Target, a YdhG-like domain-containing protein from Pseudooceanicola: MRSEATHIDDYLAELSAEQRDIVASLRHLVHAHLPQGWDETMNWGMISYDIPLEKSGKTYNGKPLMFAAIGAQKHHVGLYLCGLYCKADRKAAFEAAYTASGRKLDMGKSCLRIRHKDQIDPDSIAQALSAVTVEEFIEASRR

Starting nanobody, numbered sequentially along the chain: EVQLVESGGGVVQPGGSLRLSCVASRIDLSKRFMAWYRQTPGNQRDWLATIDKNGEALYADSVKGRFTVSRDNAKNTVYLQMNSLRPEDTALYYCRDLRSNYWGQGTLVTVSS

A model of the two together, with the target as the first chain:
């Protein structure tokens, strides 16, 4: 069931201790590595990192672009790395680095899936989060 | 103007310890995500650790178990305790408010025998 929380602290309070710890760790990485130009908010039942319309200008659906997101699901926490899909070589590099770390790589259709905190590879996630600038992401969204 | 001032660097032998401080002016660190980075000549700054407003921390693998980030909100200060130092830890160390583009001037740590 998708969360209806409107504040991040309320969302975190809904989570199990293990999921909250994973989400907190991923939030630290987003804050450290996702190129600036986003607002952290609740959207679609997830913590969403949205590019404001005043920065992107008009979008095709009239809504802020989602640059990244963190969402707890029934069996995992998802990290949505939207910039990574803009450049195929960057996605391949991320997957190679993650595998080389010795940690399990579990990519879903649109997100990295984390079931346990020890599956987090901070260095590979940092690389993925910084794959494109906000400006590059906006430009890619217009294609 | 926001200023972040790092201090506590110096020369230390391998296996030694140092505690770095980052003091802020014109911003209240108690509400901020703060991080430590380091940089060697000719290289990009490497992320080391982040601490959130609640005191919870995350570390890069290269320093996990050896470095500890903490905060003292009454002093508007963030610390980096560095233990079991190695020659490869030699670098300029910077703190950063993650929601701004402000960096300090850095404090030099040299680990050599």
């Amino acid at each position: 069931m998708r969360s209806e929380a409107t504040h991040i602290d309320d969302y975190l309070a809904e989570l199990s201790a293990e999921q909250r710890d994973i989400v907190a760790s991923l939030r630290h990485l987003v804050h450290a590595h996702l190129p600036q130009g986003w607002d952290e908010t609740m959207n679609w039942g997830m913590i969403s990192y949205d590019i404001p319309l005043e920065k992107s200008g008009k979008t095709y659906n009239g809504k802020p672009l989602m640059f990244a997101a963190i969402g707890a699901q029934k069996h995992h926490v998802g990290l949505y790395l939207c910039g990574l899909y803009c450049k195929a070589d960057r996605k391949a590099a991320f997957e190679a680095a993650y595998t080389a770390s010795g940690r399990k790589l579990d990519m879903g259709k649109s997100c990295l899936r984390i079931r346990h905190k020890d599956q987090i590879d901070p260095d590979s996630i940092a690389q993925a989060l910084s794959a494109v600038t906000v400006e590059e992401f906006i430009e890619a969204s217009r294609r | 103007e926001v200023q972040l001032v790092e201090s506590g660097g110096g020369v230390v032998q391998p296996g030694g310890s140092l505690r770095l401080s980052c003091v802020a002016s014109r911003i209240d660190l108690s509400k901020r995500f703060m991080a430590w980075y380091r940089q060697t000549p000719g290289n990009q700054r490497d992320w080391l650790a982040t601490i959130d407003k609640n005191g919870e921390a995350l570390y890069a693998d290269s320093v996990k178990g050896r470095f500890t980030v903490s905060r003292d909100n009454a002093k508007n200060t963030v610390y980096l305790q560095m233990n079991s130092l190695r020659p490869e830890d030699t670098a300029l160390y910077y703190c950063r408010d993650l929601r701004s583009n402000y960096w300090g001037q850095g404090t030099l740590v040299t680990v050599s025998s």

All structures and binding changes came from a model's prediction of each variant's interface, and none was measured.

L98Y, in the nanobody's CDR3, ranked far lower than the starting design. Leu98 had rested against target His31 and Ala32, with a backbone hydrogen bond to target Gln36. The tyrosine variant could not be placed reliably, so its larger ring may have fitted poorly against this helix. The starting design remained the incumbent, the best design so far and the base for further substitutions.

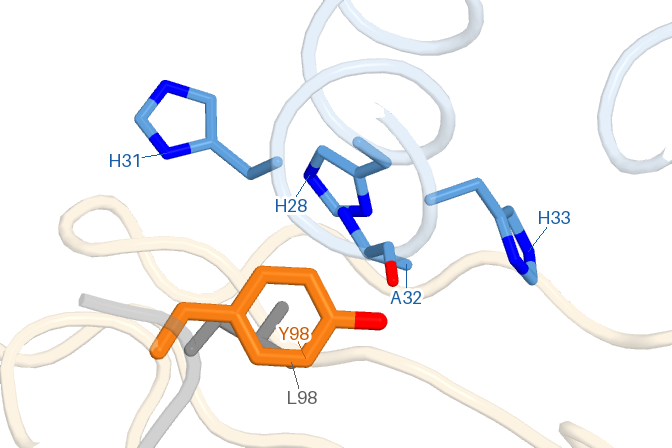
L98Y overlaid on the earlier pose near target His31 and Ala32, with the old side chain gray, the new one orange and target residues blue. In every panel, a dashed line is a polar contact in that particular model; a bond that most other predictions lack is treated as absent in the text.

F33Q/R99T made predicted binding much weaker and was dropped. In CDR1, Phe33 had covered target Arg27, His28 and His31, while CDR3 Arg99 had leaned on target Trp38. No dependable binding mode emerged. Either a polar glutamine or a shorter threonine could have cost packing, and their effects could not be separated.

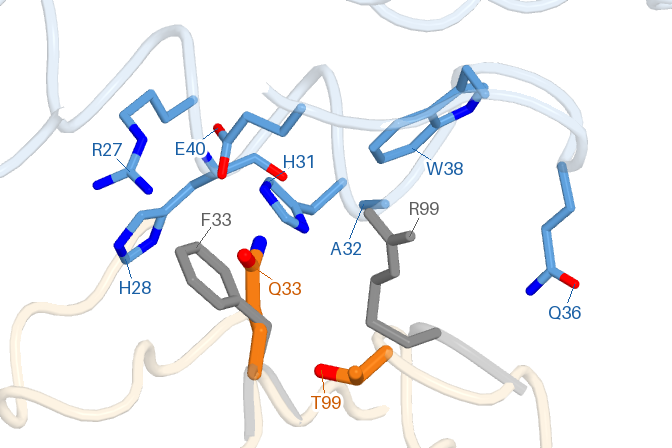
F33Q/R99T on the earlier pose, near target Arg27, His28, His31 and Trp38.

D28T/S100D ranked far higher and became the incumbent. Binder position 28, in CDR1, had no persistent target contact as either aspartate or threonine. In CDR3, Ser100 had only grazed target Gln36, and Asp100 held no lasting contact. The contacts did not explain the gain, and neither substitution could be credited alone.

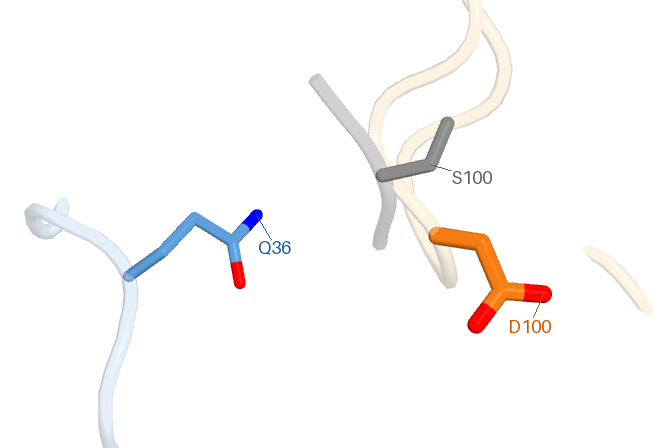
S100D, shown with target Gln36.

L58I/L98I was predicted to be very harmful and was discarded. CDR2 Leu58 had nestled among target Ser25, His28 and Leu29, and binder Leu98 against target His31 and Ala32. The variant's placement was uncertain. Isoleucine is similarly hydrophobic but branches closer to the backbone, suggesting that shape mattered at one or both sites.

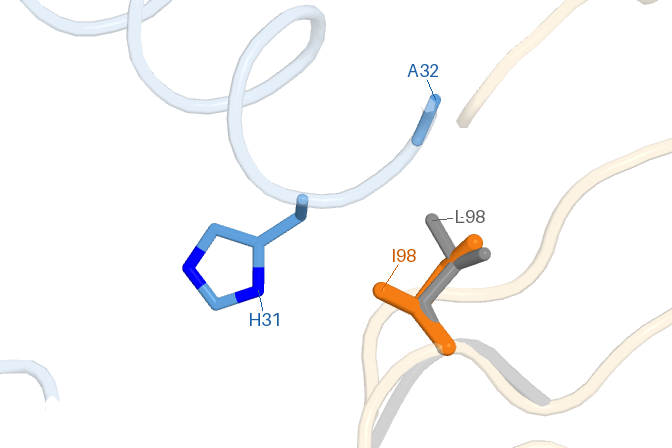
L98I on the earlier pose, beside target His31 and Ala32.

With F33H, predicted binding was much weaker, and the incumbent stood. Binder Phe33 had lain against target Arg27, His28 and His31, whereas the histidine variant gave no convincing complex. A smaller, more polar ring apparently suited this patch poorly.

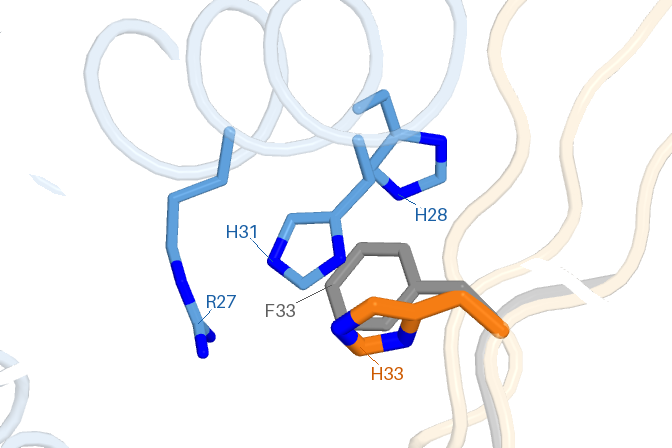
F33H on the earlier pose, with target Arg27, His28 and His31.

L58R/R96K ranked far lower and was not kept. Binder Leu58 had contacted target Ser25, His28 and Leu29, and CDR3 Arg96 had hydrogen-bonded to the backbone of target Ala32. No reliable pose was found. A charge in the leucine's partly nonpolar site could have been responsible, as could lysine's shorter reach.

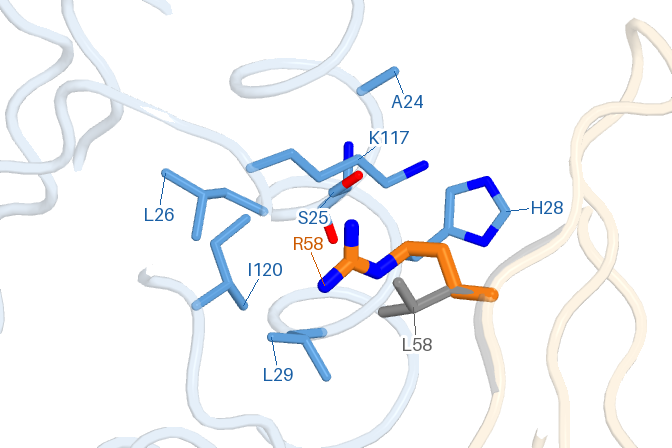
L58R on the earlier pose, among target Ser25, His28 and Leu29.

F33M was predicted to be very harmful to this incumbent and was set aside. Where binder Phe33 had met target Arg27, His28 and His31, Met33 lay against target Trp38, Asp39 and Glu40 in a different pose. The remaining contacts seemed insufficient to hold the original orientation.

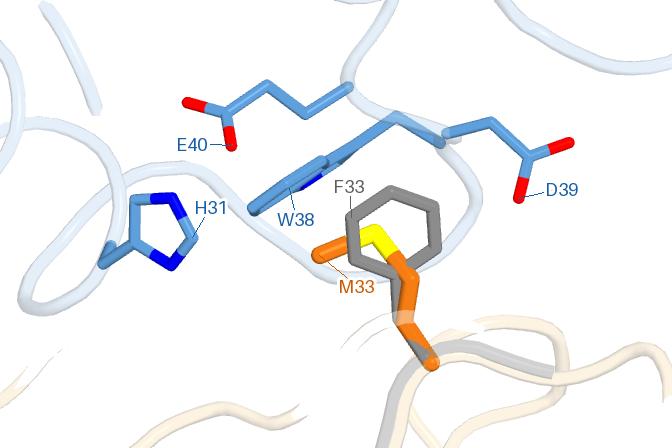
F33M with the old binder laid onto the new pose, near target His31, Trp38, Asp39 and Glu40.

The CDR2 pair T50S/Y59I gave weaker predicted binding, leaving the incumbent unchanged. Ser50, like the threonine before it, touched and hydrogen-bonded to target His28, while Ile59 lost the tyrosine's glancing contact with target Pro122. Binder Asp52 also lost its hydrogen bond to target His28. That indirect loss may have mattered, but could not be traced to either substitution.

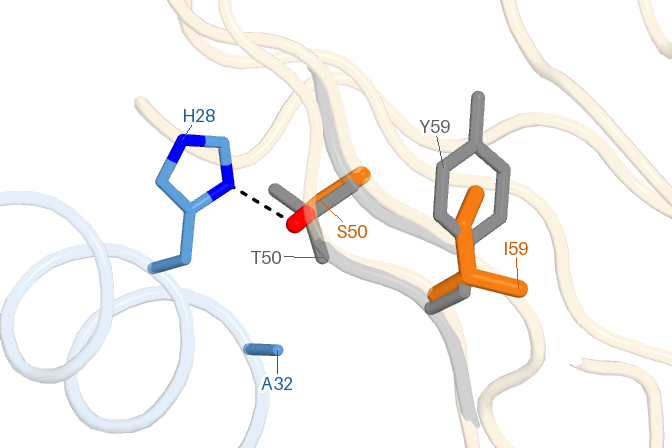
T50S/Y59I, shown with target His28 and Ala32.

A57I/R96L ranked far below the incumbent and was dropped. CDR2 Ala57 had only brushed target His28, while binder Arg96 had bonded to the backbone of target Ala32. The variant had no well-defined placement. A leucine side chain cannot donate that hydrogen bond, though added bulk at binder position 57 was also a possible cause.

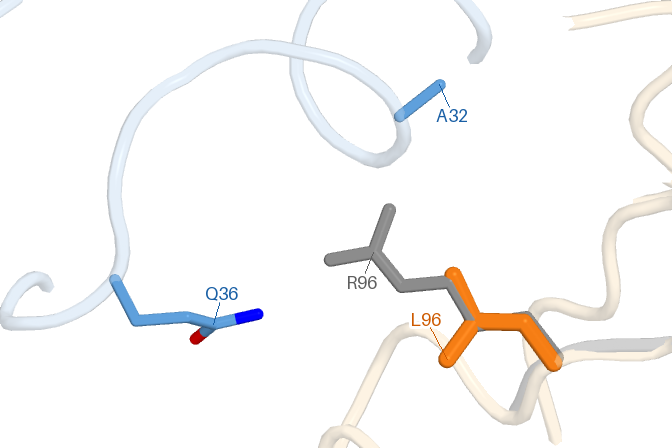
R96L on the earlier pose, near target Ala32 and Gln36.

E56Y made predicted binding stronger and was carried forward. CDR2 Glu56 had offered only a backbone hydrogen bond to target His28. Tyr56 lay against target Asp21, Ala24 and His28, and hydrogen-bonded to target Asp21 (including its backbone), Ser25 and Lys117. A ring with a hydroxyl probably suited this site by combining packing with polar bonds, and removing a negative charge near target Asp21 may also have helped.

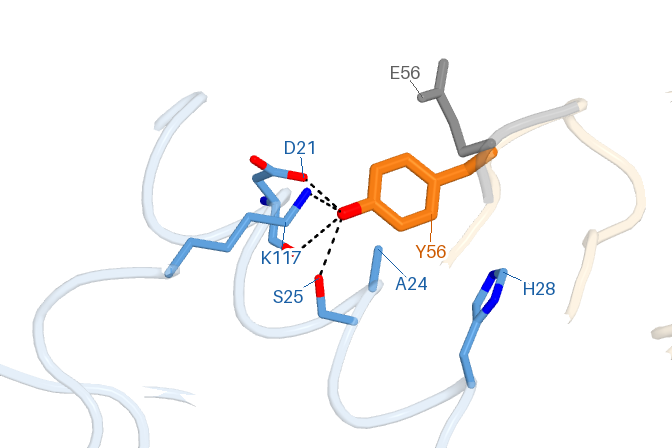
E56Y, with target Asp21, Ala24, Ser25, His28 and Lys117.

For D52S/L58D, predicted binding was far weaker, so neither substitution was kept. CDR2 Asp52 had touched and hydrogen-bonded to target His28, and binder Leu58 had met the same histidine along with target Ser25 and Leu29. The complex became uncertain. Serine may have been too short for the bond, or aspartate too polar to replace leucine.

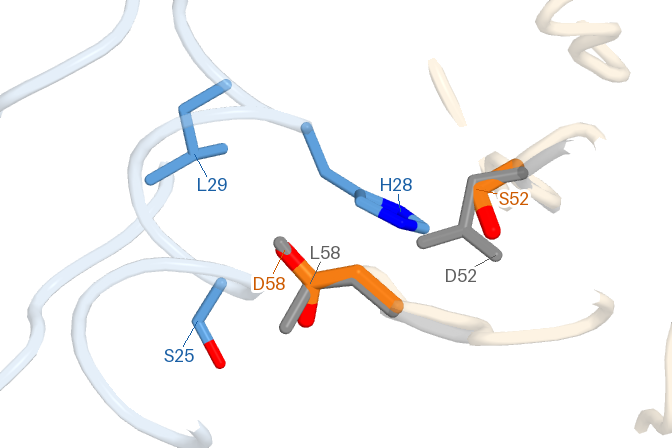
D52S/L58D on the earlier pose, with target Ser25, His28 and Leu29.

F33M, now made on the incumbent carrying Tyr56, was predicted to be helpful and was adopted. Met33 kept the phenylalanine's contacts with target His28 and His31 but not Arg27, and binder Tyr56 gained packing against target Ser25. Only E56Y distinguished this variant from the earlier F33M one. The tyrosine plausibly anchored the pose, allowing a flexible, nonpolar methionine to settle against the histidines.

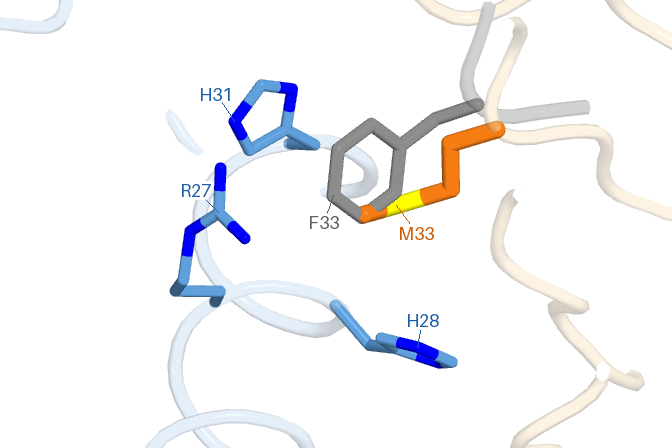
F33M, with target Arg27, His28 and His31.

Y56R/L58M ranked far lower and was discarded. Binder Tyr56 had bonded to target Asp21, Ser25 and Lys117, next to the site that binder Leu58 filled at target Ser25, His28 and Leu29. No trustworthy pose replaced that arrangement. Arginine might have been repelled by target Lys117, or methionine might have fitted less snugly than leucine.

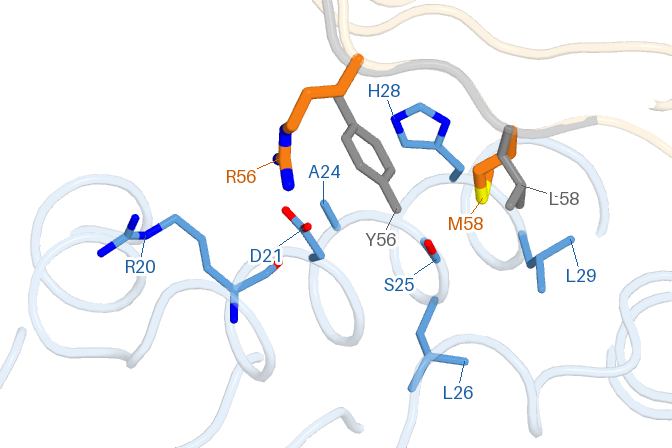
Y56R/L58M on the earlier pose, near target Asp21, Ala24, Ser25, His28 and Leu29.

D52S/L98S was predicted to be very harmful, and the incumbent stayed. Binder Asp52 had bonded to target His28, and binder Leu98 had covered target His31 and Ala32. With both shortened to serine, the nanobody could not be positioned with confidence, perhaps for want of the bond, the nonpolar surface or both.

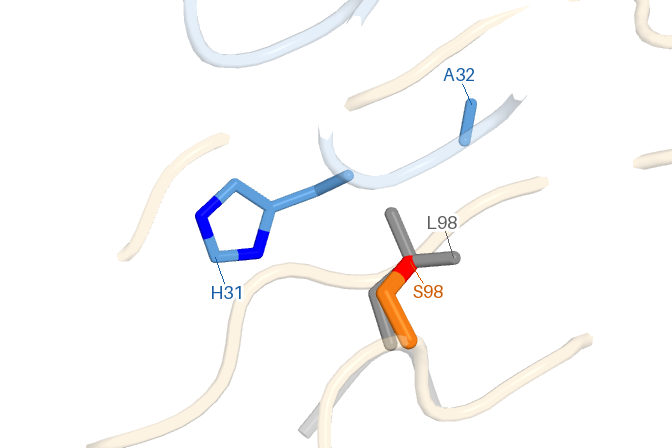
L98S on the earlier pose, beside target His31 and Ala32.

Predicted binding was weaker with L58V/N101H, which was not retained. The pose shifted, and binder Val58 met target Ala24 instead of Ser25, His28 and Leu29. CDR3 Asn101 had touched and hydrogen-bonded to target Gln36, whereas His101 rested on target Ala32. Binder Asp52 gained a salt bridge to target Arg27 but approached the like-charged target Asp9, and framework Tyr37 lost its bond to the backbone of target Ala32. The new contacts apparently did not repay the losses.

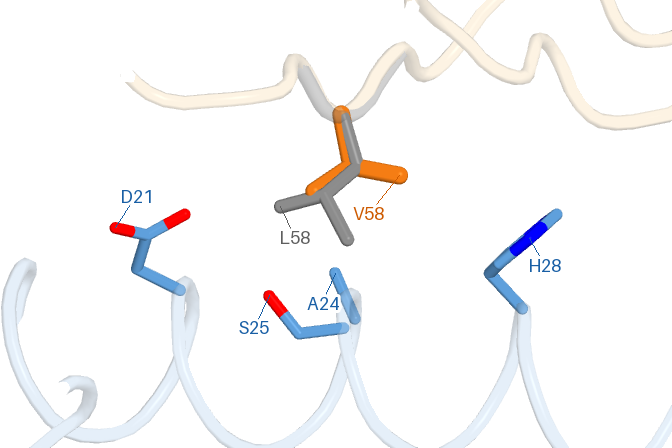
L58V with the old binder laid onto the new pose, near target Ala24, Ser25 and His28.

M33W/A57T ranked far lower and was dropped. Unlike Met33, binder Trp33 reached target Arg27 and missed His28, though it kept His31. Binder Thr57 lost the alanine's faint contact with target His28. As the pose shifted, framework Trp47 left target Leu29 and His33 for His28, and binder Tyr37 lost its bond to target Ala32. The bulky indole may have displaced the nanobody, although it was not tested alone.

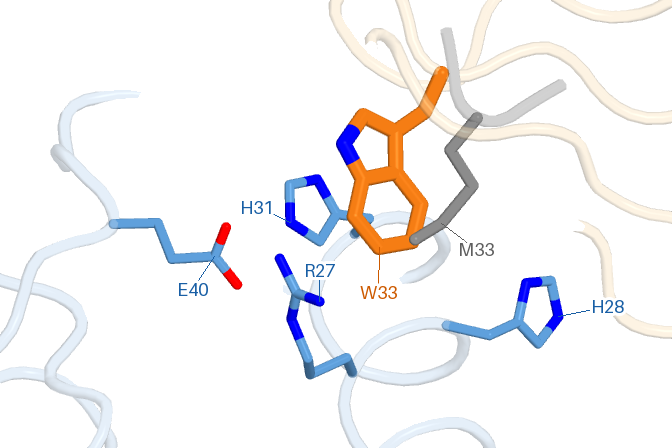
M33W, with target Arg27, His28, His31 and Glu40.

D52I made predicted binding much weaker and was rejected. Binder Asp52 had hydrogen-bonded to target His28, whereas Ile52 lay against target Ala24 in a shifted pose. Binder Met33, Tyr37 and Trp47 lost their contacts with target His28, Ala32 and Leu29, respectively, although some new contacts formed. The aspartate's bond, which isoleucine cannot make, probably helped align the whole interface.

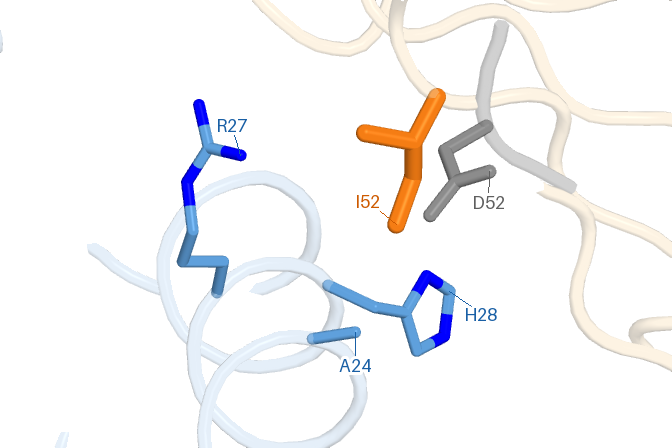
D52I, with target Ala24, Arg27 and His28.

The best design carried D28T/F33M/E56Y/S100D, ranked far higher than the start and had a confidently predicted interface: EVQLVESGGGVVQPGGSLRLSCVASRITLSKRMMAWYRQTPGNQRDWLATIDKNGYALYADSVKGRFTVSRDNAKNTVYLQMNSLRPEDTALYYCRDLRDNYWGQGTLVTVSS

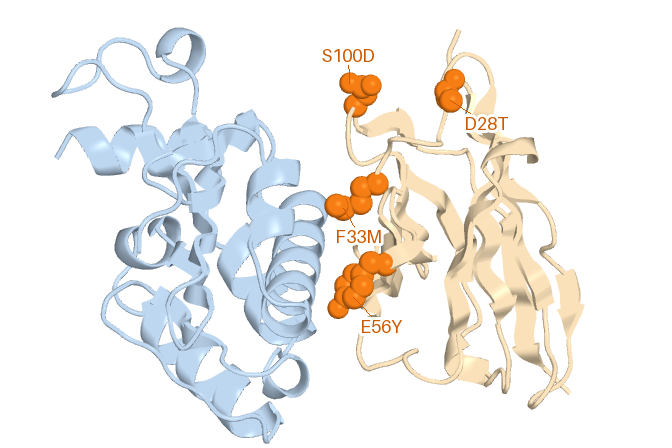
The final complex, with the target pale blue, the binder pale orange and the side chains changed by D28T/F33M/E56Y/S100D as orange spheres.

The predictions favored a binder that followed the target's helical surface from Asp21 to His33 and surrounded His28. In CDR2, this meant hydrogen-bonding Asp52, hydrophobic Leu58, and Tyr56 for both packing and polar bonds. Binder position 33 did best with a moderately sized nonpolar side chain, and methionine outranked phenylalanine only with Tyr56 present. Around target Ala32, binder Trp47 and Leu98 supplied packing while Tyr37 and Arg96 bonded to the target backbone. Binder Lys53 and Asp61 added salt bridges to target Asp9 and Arg103, though these two, like Tyr37 and Trp47, were never varied. Binder Thr28 and Asp100 were favored as a pair despite lacking stable contacts.

The clearest things to avoid in the binder were isoleucine at 52, histidine at 33 and tyrosine at 98. Every other variant that replaced Leu98, and every one that replaced Leu58 or Arg96, also ranked lower, although each carried a second substitution. Overall, the predictions favored preserving the fit around target His28 and Ala32 while extending the interface toward target Asp21 and Lys117.